Editing a nanobody against an ABM domain-containing protein

The target is an ABM domain-containing protein from Bacteroidota: MVIEYIRYQVELSGREAFLAAYTQAAAQLDASPYCLTYQLSECLEEAGQFILRIEWTSAGEHLDGFRKSDLFPAFFAHVKGFFTSIQEMRHYQFIPLHGKKEPAA

The starting binder is a nanobody, numbered sequentially along its chain: QVQLQESGGGLVQPGGSLRLSCAASGSISRFFAMGWYRQAPGKQRELVAAILSSDLIHYADSVKGRFTISRDNAKNTVYLQMNSLKPEDTAVYYCTARRRNSRFEYWGQGTQVTVSS

Predicted structure:
């Protein structure tokens, strides 16, 4: 399992369009057998800065399974207008240091 | 200080090809994003193509299928192969680069591309 983080800086005039684009692109993540979870968050200290966290089954399955599938062109078509807003995009090895308290938040 | 130098522009007939080069004064592996913008007289500057450090590529719809962006880390150079050129492609083309987690873009001085019979 690997974690992909994609950081965006979106102009405030484009904020609503960005959220709508990812709402639609989520369908392609949902359809992929290699995407385990995805979460989109906005920075509280700086409006318009977002981070997308995606858990993939592996880096290879992300790059060869998702990116080379028919799902990727459909996914990318929704979000391509924000391509130049990407500030960072990297894969991270999951380190098994995690916890979840009850109730789930 | 990063310097970007474009080359390869010129005059070409419709349907012709040109290859633009953008040489960087430092290693391009340090940039998160590199790309090409163009500006025709009296028009707004528009993104033509961009490539991320992960090799993810974006093209403007008007050039998709005709233009190809690539990079060569060993030569510290980004290329734009422009095929099937049209008069509408006439513009000054600018190379750009941006570091990871930076809002600042470096810009070249531009190279003229003219497509005319």
């Amino acid at each position: 399992m690997v974690i992909e983080y994609i950081r965006y800086q979106v102009e405030l005039s484009g904020r609503e369009a960005f959220l709508a684009a990812y709402t639609q692109a989520a369908a392609q993540l949902d359809a992929s057998p290699y995407c385990l979870t995805y979460q989109l968050s906005e920075c509280l200290e700086e409006a318009g800065q977002f981070i997308l966290r995606i858990e993939w089954t592996s880096a290879g399955e992300h790059l060869d399974g998702f990116r080379k599938s028919d799902l990727f062109p459909a996914f990318f078509a929704h979000v391509k207008g924000f391509f130049t807003s990407i500030q960072e995009m990297r894969h991270y090895q999951f380190i098994p240091l995690h916890g979840k308290k009850e109730p789930a938040a | 200080q990063v310097q970007l130098q474009e080359s390869g522009g010129g005059l070409v007939q419709p349907g012709g090809s040109l290859r633009l080069s953008c040489a960087a004064s430092g290693s391009i592996s340090r940039f998160f994003a590199m790309g090409w913008y163009r500006q025709a007289p009296g028009k707004q500057r528009e993104l033509v193509a961009a490539i991320l450090s992960s090799d993810l590529i974006h093209y403007a719809d008007s050039v998709k299928g005709r233009f190809t962006i690539s990079r060569d880390n060993a030569k510290n150079t980004v290329y734009l192969q422009m095929n099937s050129l049209k008069p509408e492609d006439t513009a000054v083309y600018y190379c750009t680069a941006r570091r990871r987690n930076s809002r600042f873009e470096y810009w070249g001085q531009g190279t003229q591309v003219t497509v005319s019979s």

All structures and outcomes here are computed predictions, with nothing measured in the laboratory.

The first mutant, L52H/L56D in the binder's CDR2, is predicted to be harmful. Both leucines lie against the target's F83, with L52 also reaching I86 and L56 reaching F72 and M89. The mutant cannot be placed on the target with confidence, so its contacts are unknown. Polar side chains are probably poor partners for this greasy patch, and the starting design remains the running best.

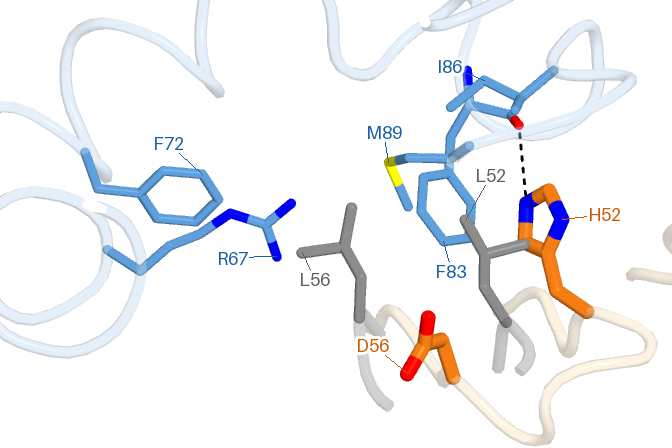
L52H/L56D beside target F72, F83, I86 and M89, with old side chains gray, new ones orange and target residues blue. Dashes in these pictures mark polar contacts in a single prediction; a bond that most other predictions lack is treated as absent in the text.

With H58N, also in CDR2, the modelled interface improves greatly. Asparagine touches the same target residues as histidine, F76, K80 and F83, while the neighbouring binder residue Y59 gains a backbone hydrogen bond to K80. The smaller side chain may let this stretch settle closer to the target. This mutant becomes the running best.

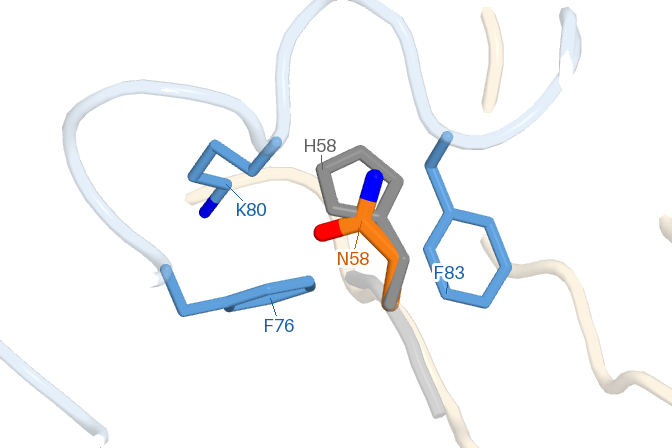
H58N with target F76, K80 and F83.

S53D/R98K is predicted to be advantageous. In CDR2, a serine with no steady contact gives way to an aspartate that forms a salt bridge with the target's R90. In CDR3, lysine keeps the arginine's hydrogen bonds to the backbone of target T84 and I86. The binder's L52 gains contact with M89 and its N101 with E88, while its R100 stops pressing against the like-charged R90. The new charge pair is a plausible cause, though neither edit is tested alone. Both are carried forward.

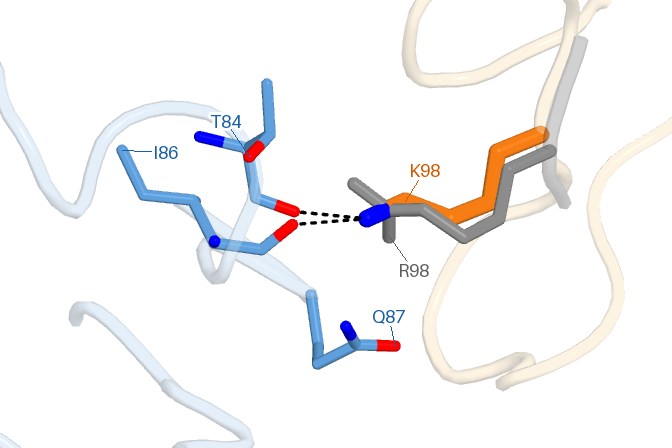
R98K with target T84, I86 and Q87.

Under D53E/L56W the modelled interface deteriorates sharply. The longer glutamate only grazes the target's R90, giving up the salt bridge. Tryptophan adds target F76 and I86 to the leucine's contacts, but the binder's L52 loses M89. Either the lost charge pair or crowding by the large ring could be responsible, and the running best is unchanged.

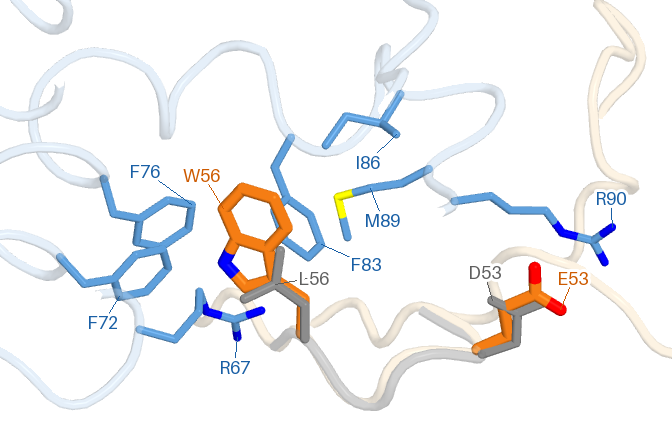
D53E/L56W with target F72, F76, F83, I86, M89 and R90.

A33I/N101L is predicted to be helpful. In CDR1, isoleucine reaches the target's F83 and T84, where alanine made no steady contact. In CDR3, leucine gives up the asparagine's hydrogen bonds to target R7 and E88, but still rests against E88 and keeps the backbone pairing with Q87. The binder's K98 and S102 lose hydrogen bonds to I86 and Q87, respectively. Added nonpolar contact may outweigh these polar losses, and the mutant is the new running best.

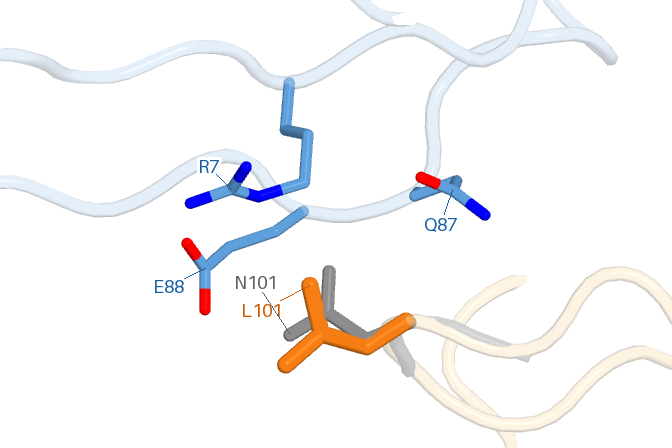
N101L with target R7, Q87 and E88.

R100Y in CDR3 is predicted to be harmless, with no clear gain. Arginine forms a salt bridge with the target's E88 but sits near the positive R90. Tyrosine instead hydrogen-bonds to E88 and lies against both residues, so lost attraction and relieved repulsion may roughly cancel. The binder's I33 also slips away from F83. The running best keeps its arginine.

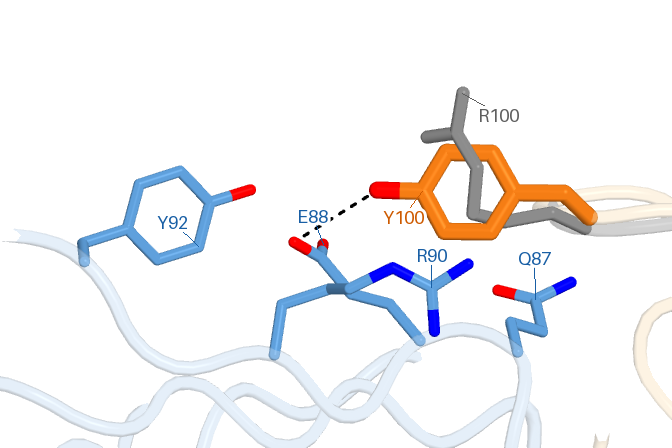
R100Y with target Q87, E88, R90 and Y92.

The F32M/L56V mutant is predicted to be damaging and is set aside. The binder's F32, in CDR1, covers target I86, Q87 and E88, whereas methionine trades I86 for M89. The shorter valine keeps target F83 and M89 but misses R67 and F72, both of which leucine reaches in the running best. Binder I33 again loses F83. Either edit may loosen the fit.

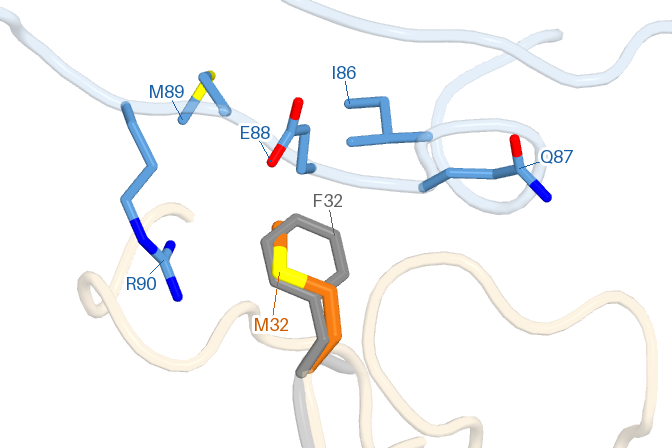
F32M with target I86, Q87, E88 and M89.

With I33W/S102E the modelled interface holds about level. Tryptophan leaves the target's F83 but stays against T84 and hydrogen-bonds to its backbone. The binder's framework Y37 also gains a hydrogen bond to T84, while its K98 loses one. In CDR3, E102 makes a backbone hydrogen bond to target Q87, which serine only brushed. These exchanges appear to balance, and neither edit is kept.

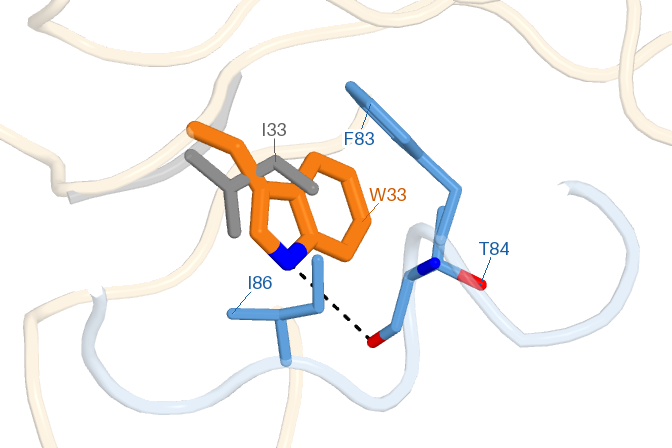
I33W with target F83, T84 and I86.

F32K on its own is predicted to be harmful. Lysine forms a salt bridge with the target's E88 but abandons I86 and Q87. The losses spread along the binder, as I33 parts from F83, L101 from E88, and D53 from its salt bridge with R90. This suggests that the phenylalanine ring helps seat the surrounding loops in a way that a charge pair cannot replace. F32 stays.

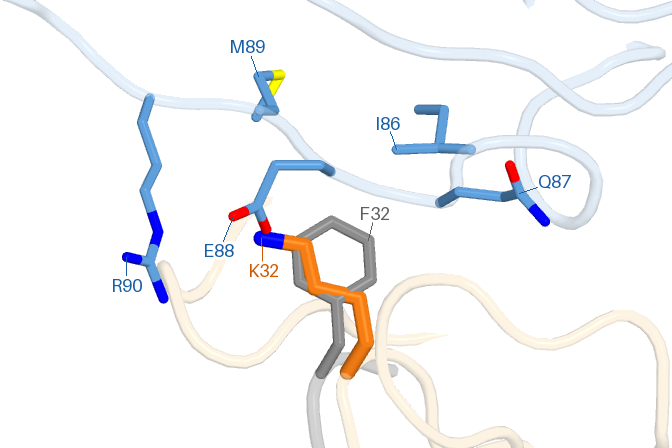
F32K with target I86, Q87, E88 and R90.

The modelled interface deteriorates with D53Y/Y59H, which is not carried forward. Tyrosine at 53 finds no steady partner in place of the target's R90, while histidine at 59 preserves the backbone hydrogen bond to K80. The binder's R100 moves back against R90, its I33 loses F83 and its L56 loses R67. The missing salt bridge is the likelier cause, although the side chain at 59 could matter to the nanobody's own fold.

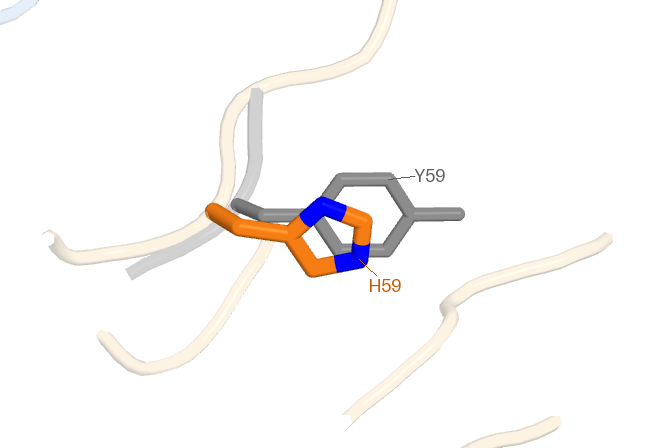
Y59H, with no target residue near enough to be drawn.

L56Y/R100V is predicted to be damaging. Tyrosine meets the same target residues as leucine, R67, F72, F83 and M89, so the contacts there reveal no fault. Valine still touches the target's E88 but has no salt bridge. Since tyrosine at 100 did without that bridge at no cost, the trouble may be valine's lack of any polar bond, or the extra bulk at 56. The running best stands.

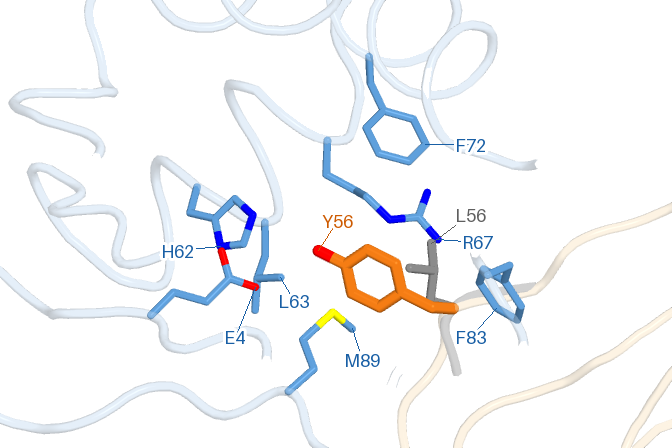
L56Y with target R67, F72, F83 and M89.

F32D/L101F is predicted to be very harmful and is dropped. Aspartate pairs with the target's R90 but gives up the ring's cover of I86, Q87 and E88. Phenylalanine at 101 keeps the leucine's contacts and adds target R7. Elsewhere, binder R100 gains a hydrogen bond to Y92 and binder L56 loses R67. Given the result for F32K, suspicion falls mainly on position 32, where the new negative charge may also sit badly near E88.

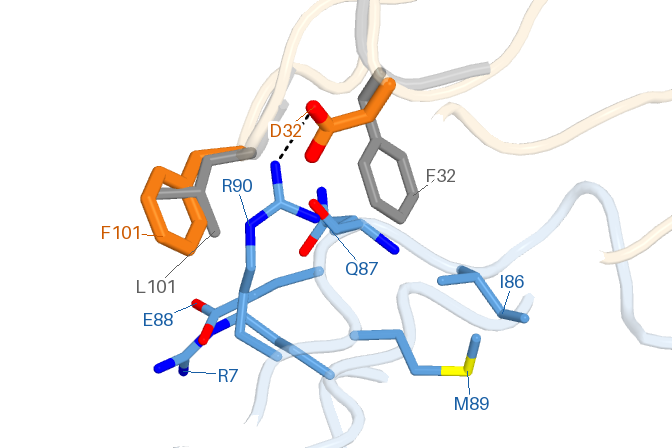
F32D/L101F with target R7, I86, Q87, E88 and R90.

S54N/R99Y is predicted to be tolerated, leaving the running best in place. At CDR2 position 54, serine and asparagine both merely skim the target's M89. At CDR3 position 99, neither arginine nor tyrosine holds a steady contact. Both positions seem too peripheral for these edits to matter.

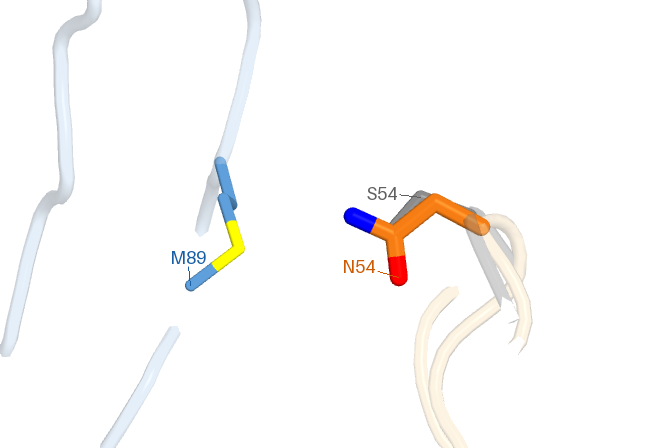
S54N with target M89.

With F32R/I57M the modelled interface deteriorates severely, and the edits are discarded. Arginine forms a salt bridge with the target's E88 and a hydrogen bond to the Q87 backbone, but leaves I86 and brings positive charge close to R90. Binder residues I33, L56 and L101 lose F83, R67 and E88, respectively. In CDR2, residue 57 has only a glancing contact with target F76 and F83 before and after, which again points to the loss of the ring at 32.

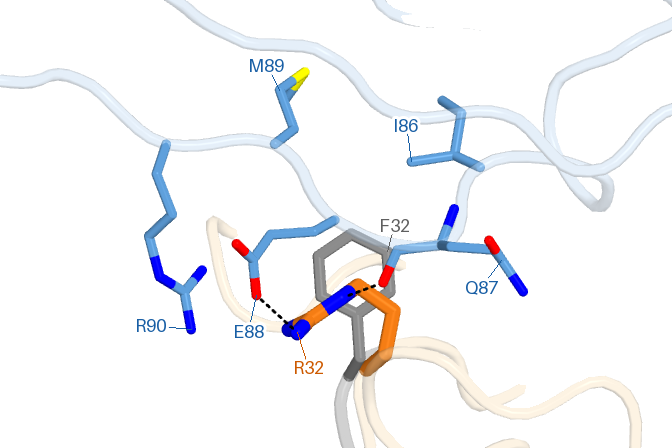
F32R with target I86, Q87, E88 and R90.

The L52I/Y59D mutant is predicted to be harmful. Isoleucine stays on the target's F83 but exchanges M89 for I86, and aspartate at 59 retains the backbone bond to K80. The binder's D53 loses its salt bridge with R90, and its I33 loses F83. Branching nearer the backbone at 52 may shift CDR2, though an effect of replacing Y59 cannot be excluded. Neither edit is retained.

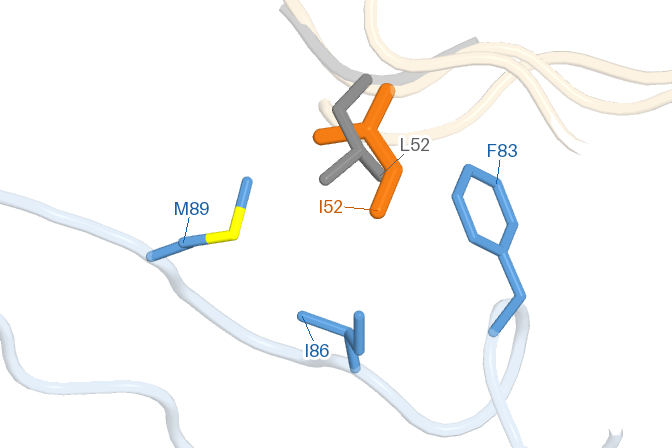
L52I with target F83, I86 and M89.

R103E in CDR3 is predicted to be harmless. Both side chains lie against the target's Q9, but a salt bridge with E46 becomes a close approach of two negative charges. That this reversal changes so little suggests that the pair contributes weakly, perhaps because water screens it. The running best keeps R103.

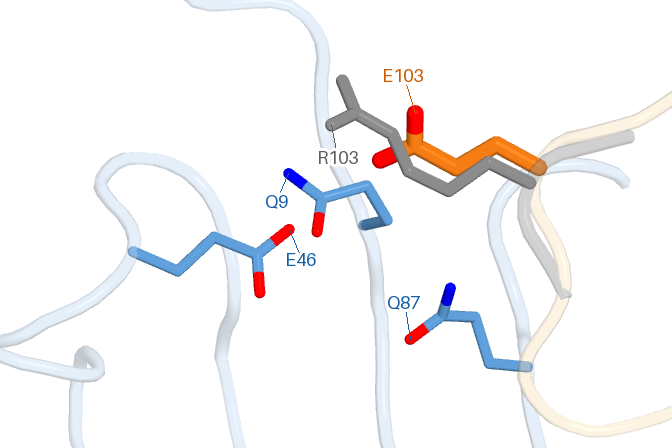
R103E with target Q9, E46 and Q87.

I33T is predicted to be tolerated, without improving on the running best. Threonine gives up the isoleucine's contacts with target F83 and T84 and only just reaches I86. Those contacts therefore seem dispensable, which hints that the earlier gain from A33I/N101L owes more to the leucine, although that edit is never tested alone.

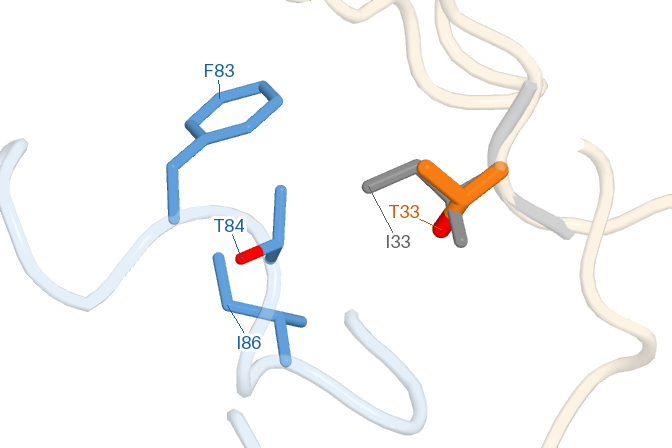
I33T with target F83, T84 and I86.

The best design overall carries A33I/S53D/H58N/R98K/N101L, and its interface is confidently predicted and far better than the starting one: QVQLQESGGGLVQPGGSLRLSCAASGSISRFFIMGWYRQAPGKQRELVAAILDSDLINYADSVKGRFTISRDNAKNTVYLQMNSLKPEDTAVYYCTAKRRLSRFEYWGQGTQVTVSS

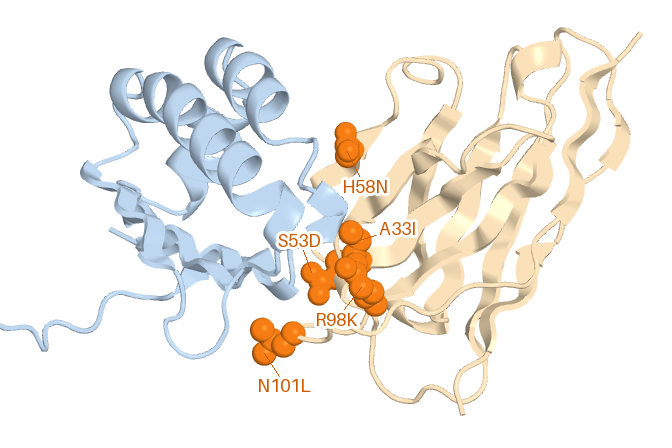
The final complex, with the target pale blue, the binder pale orange and the side chains that differ from the start as orange spheres.

Against this target, the predictions favor a binder that covers both the hydrophobic patch of F72, F76, F83 and M89 and the strand running from Q87 to R90. On the patch they favor leucines at binder positions 52 and 56. Every mutant replacing either one fares worse, although each also carries a second edit. Asparagine at 58 gives the clearest single gain, accompanied by backbone hydrogen bonding between the binder's Y59 and the target's K80, which also pairs with the framework's D61.

Along the strand, the predictions favor phenylalanine at binder position 32 over target I86, Q87 and E88, and a short acidic side chain at 53 facing R90. The preferred design also has lysine at 98 bonding to the T84 backbone, and leucine at 101 lying against E88 while its backbone pairs with Q87. Binder positions 33, 54, 99, 102 and 103 accept the replacements tried on it, and 100 accepts tyrosine.

The predictions argue against charge at 32, even where it creates a salt bridge, against polar or much bulkier residues in place of the CDR2 leucines, and against edits that separate the binder's D53 from the target's R90. A new contact appears to be worth little when it costs the fit of the residues around it.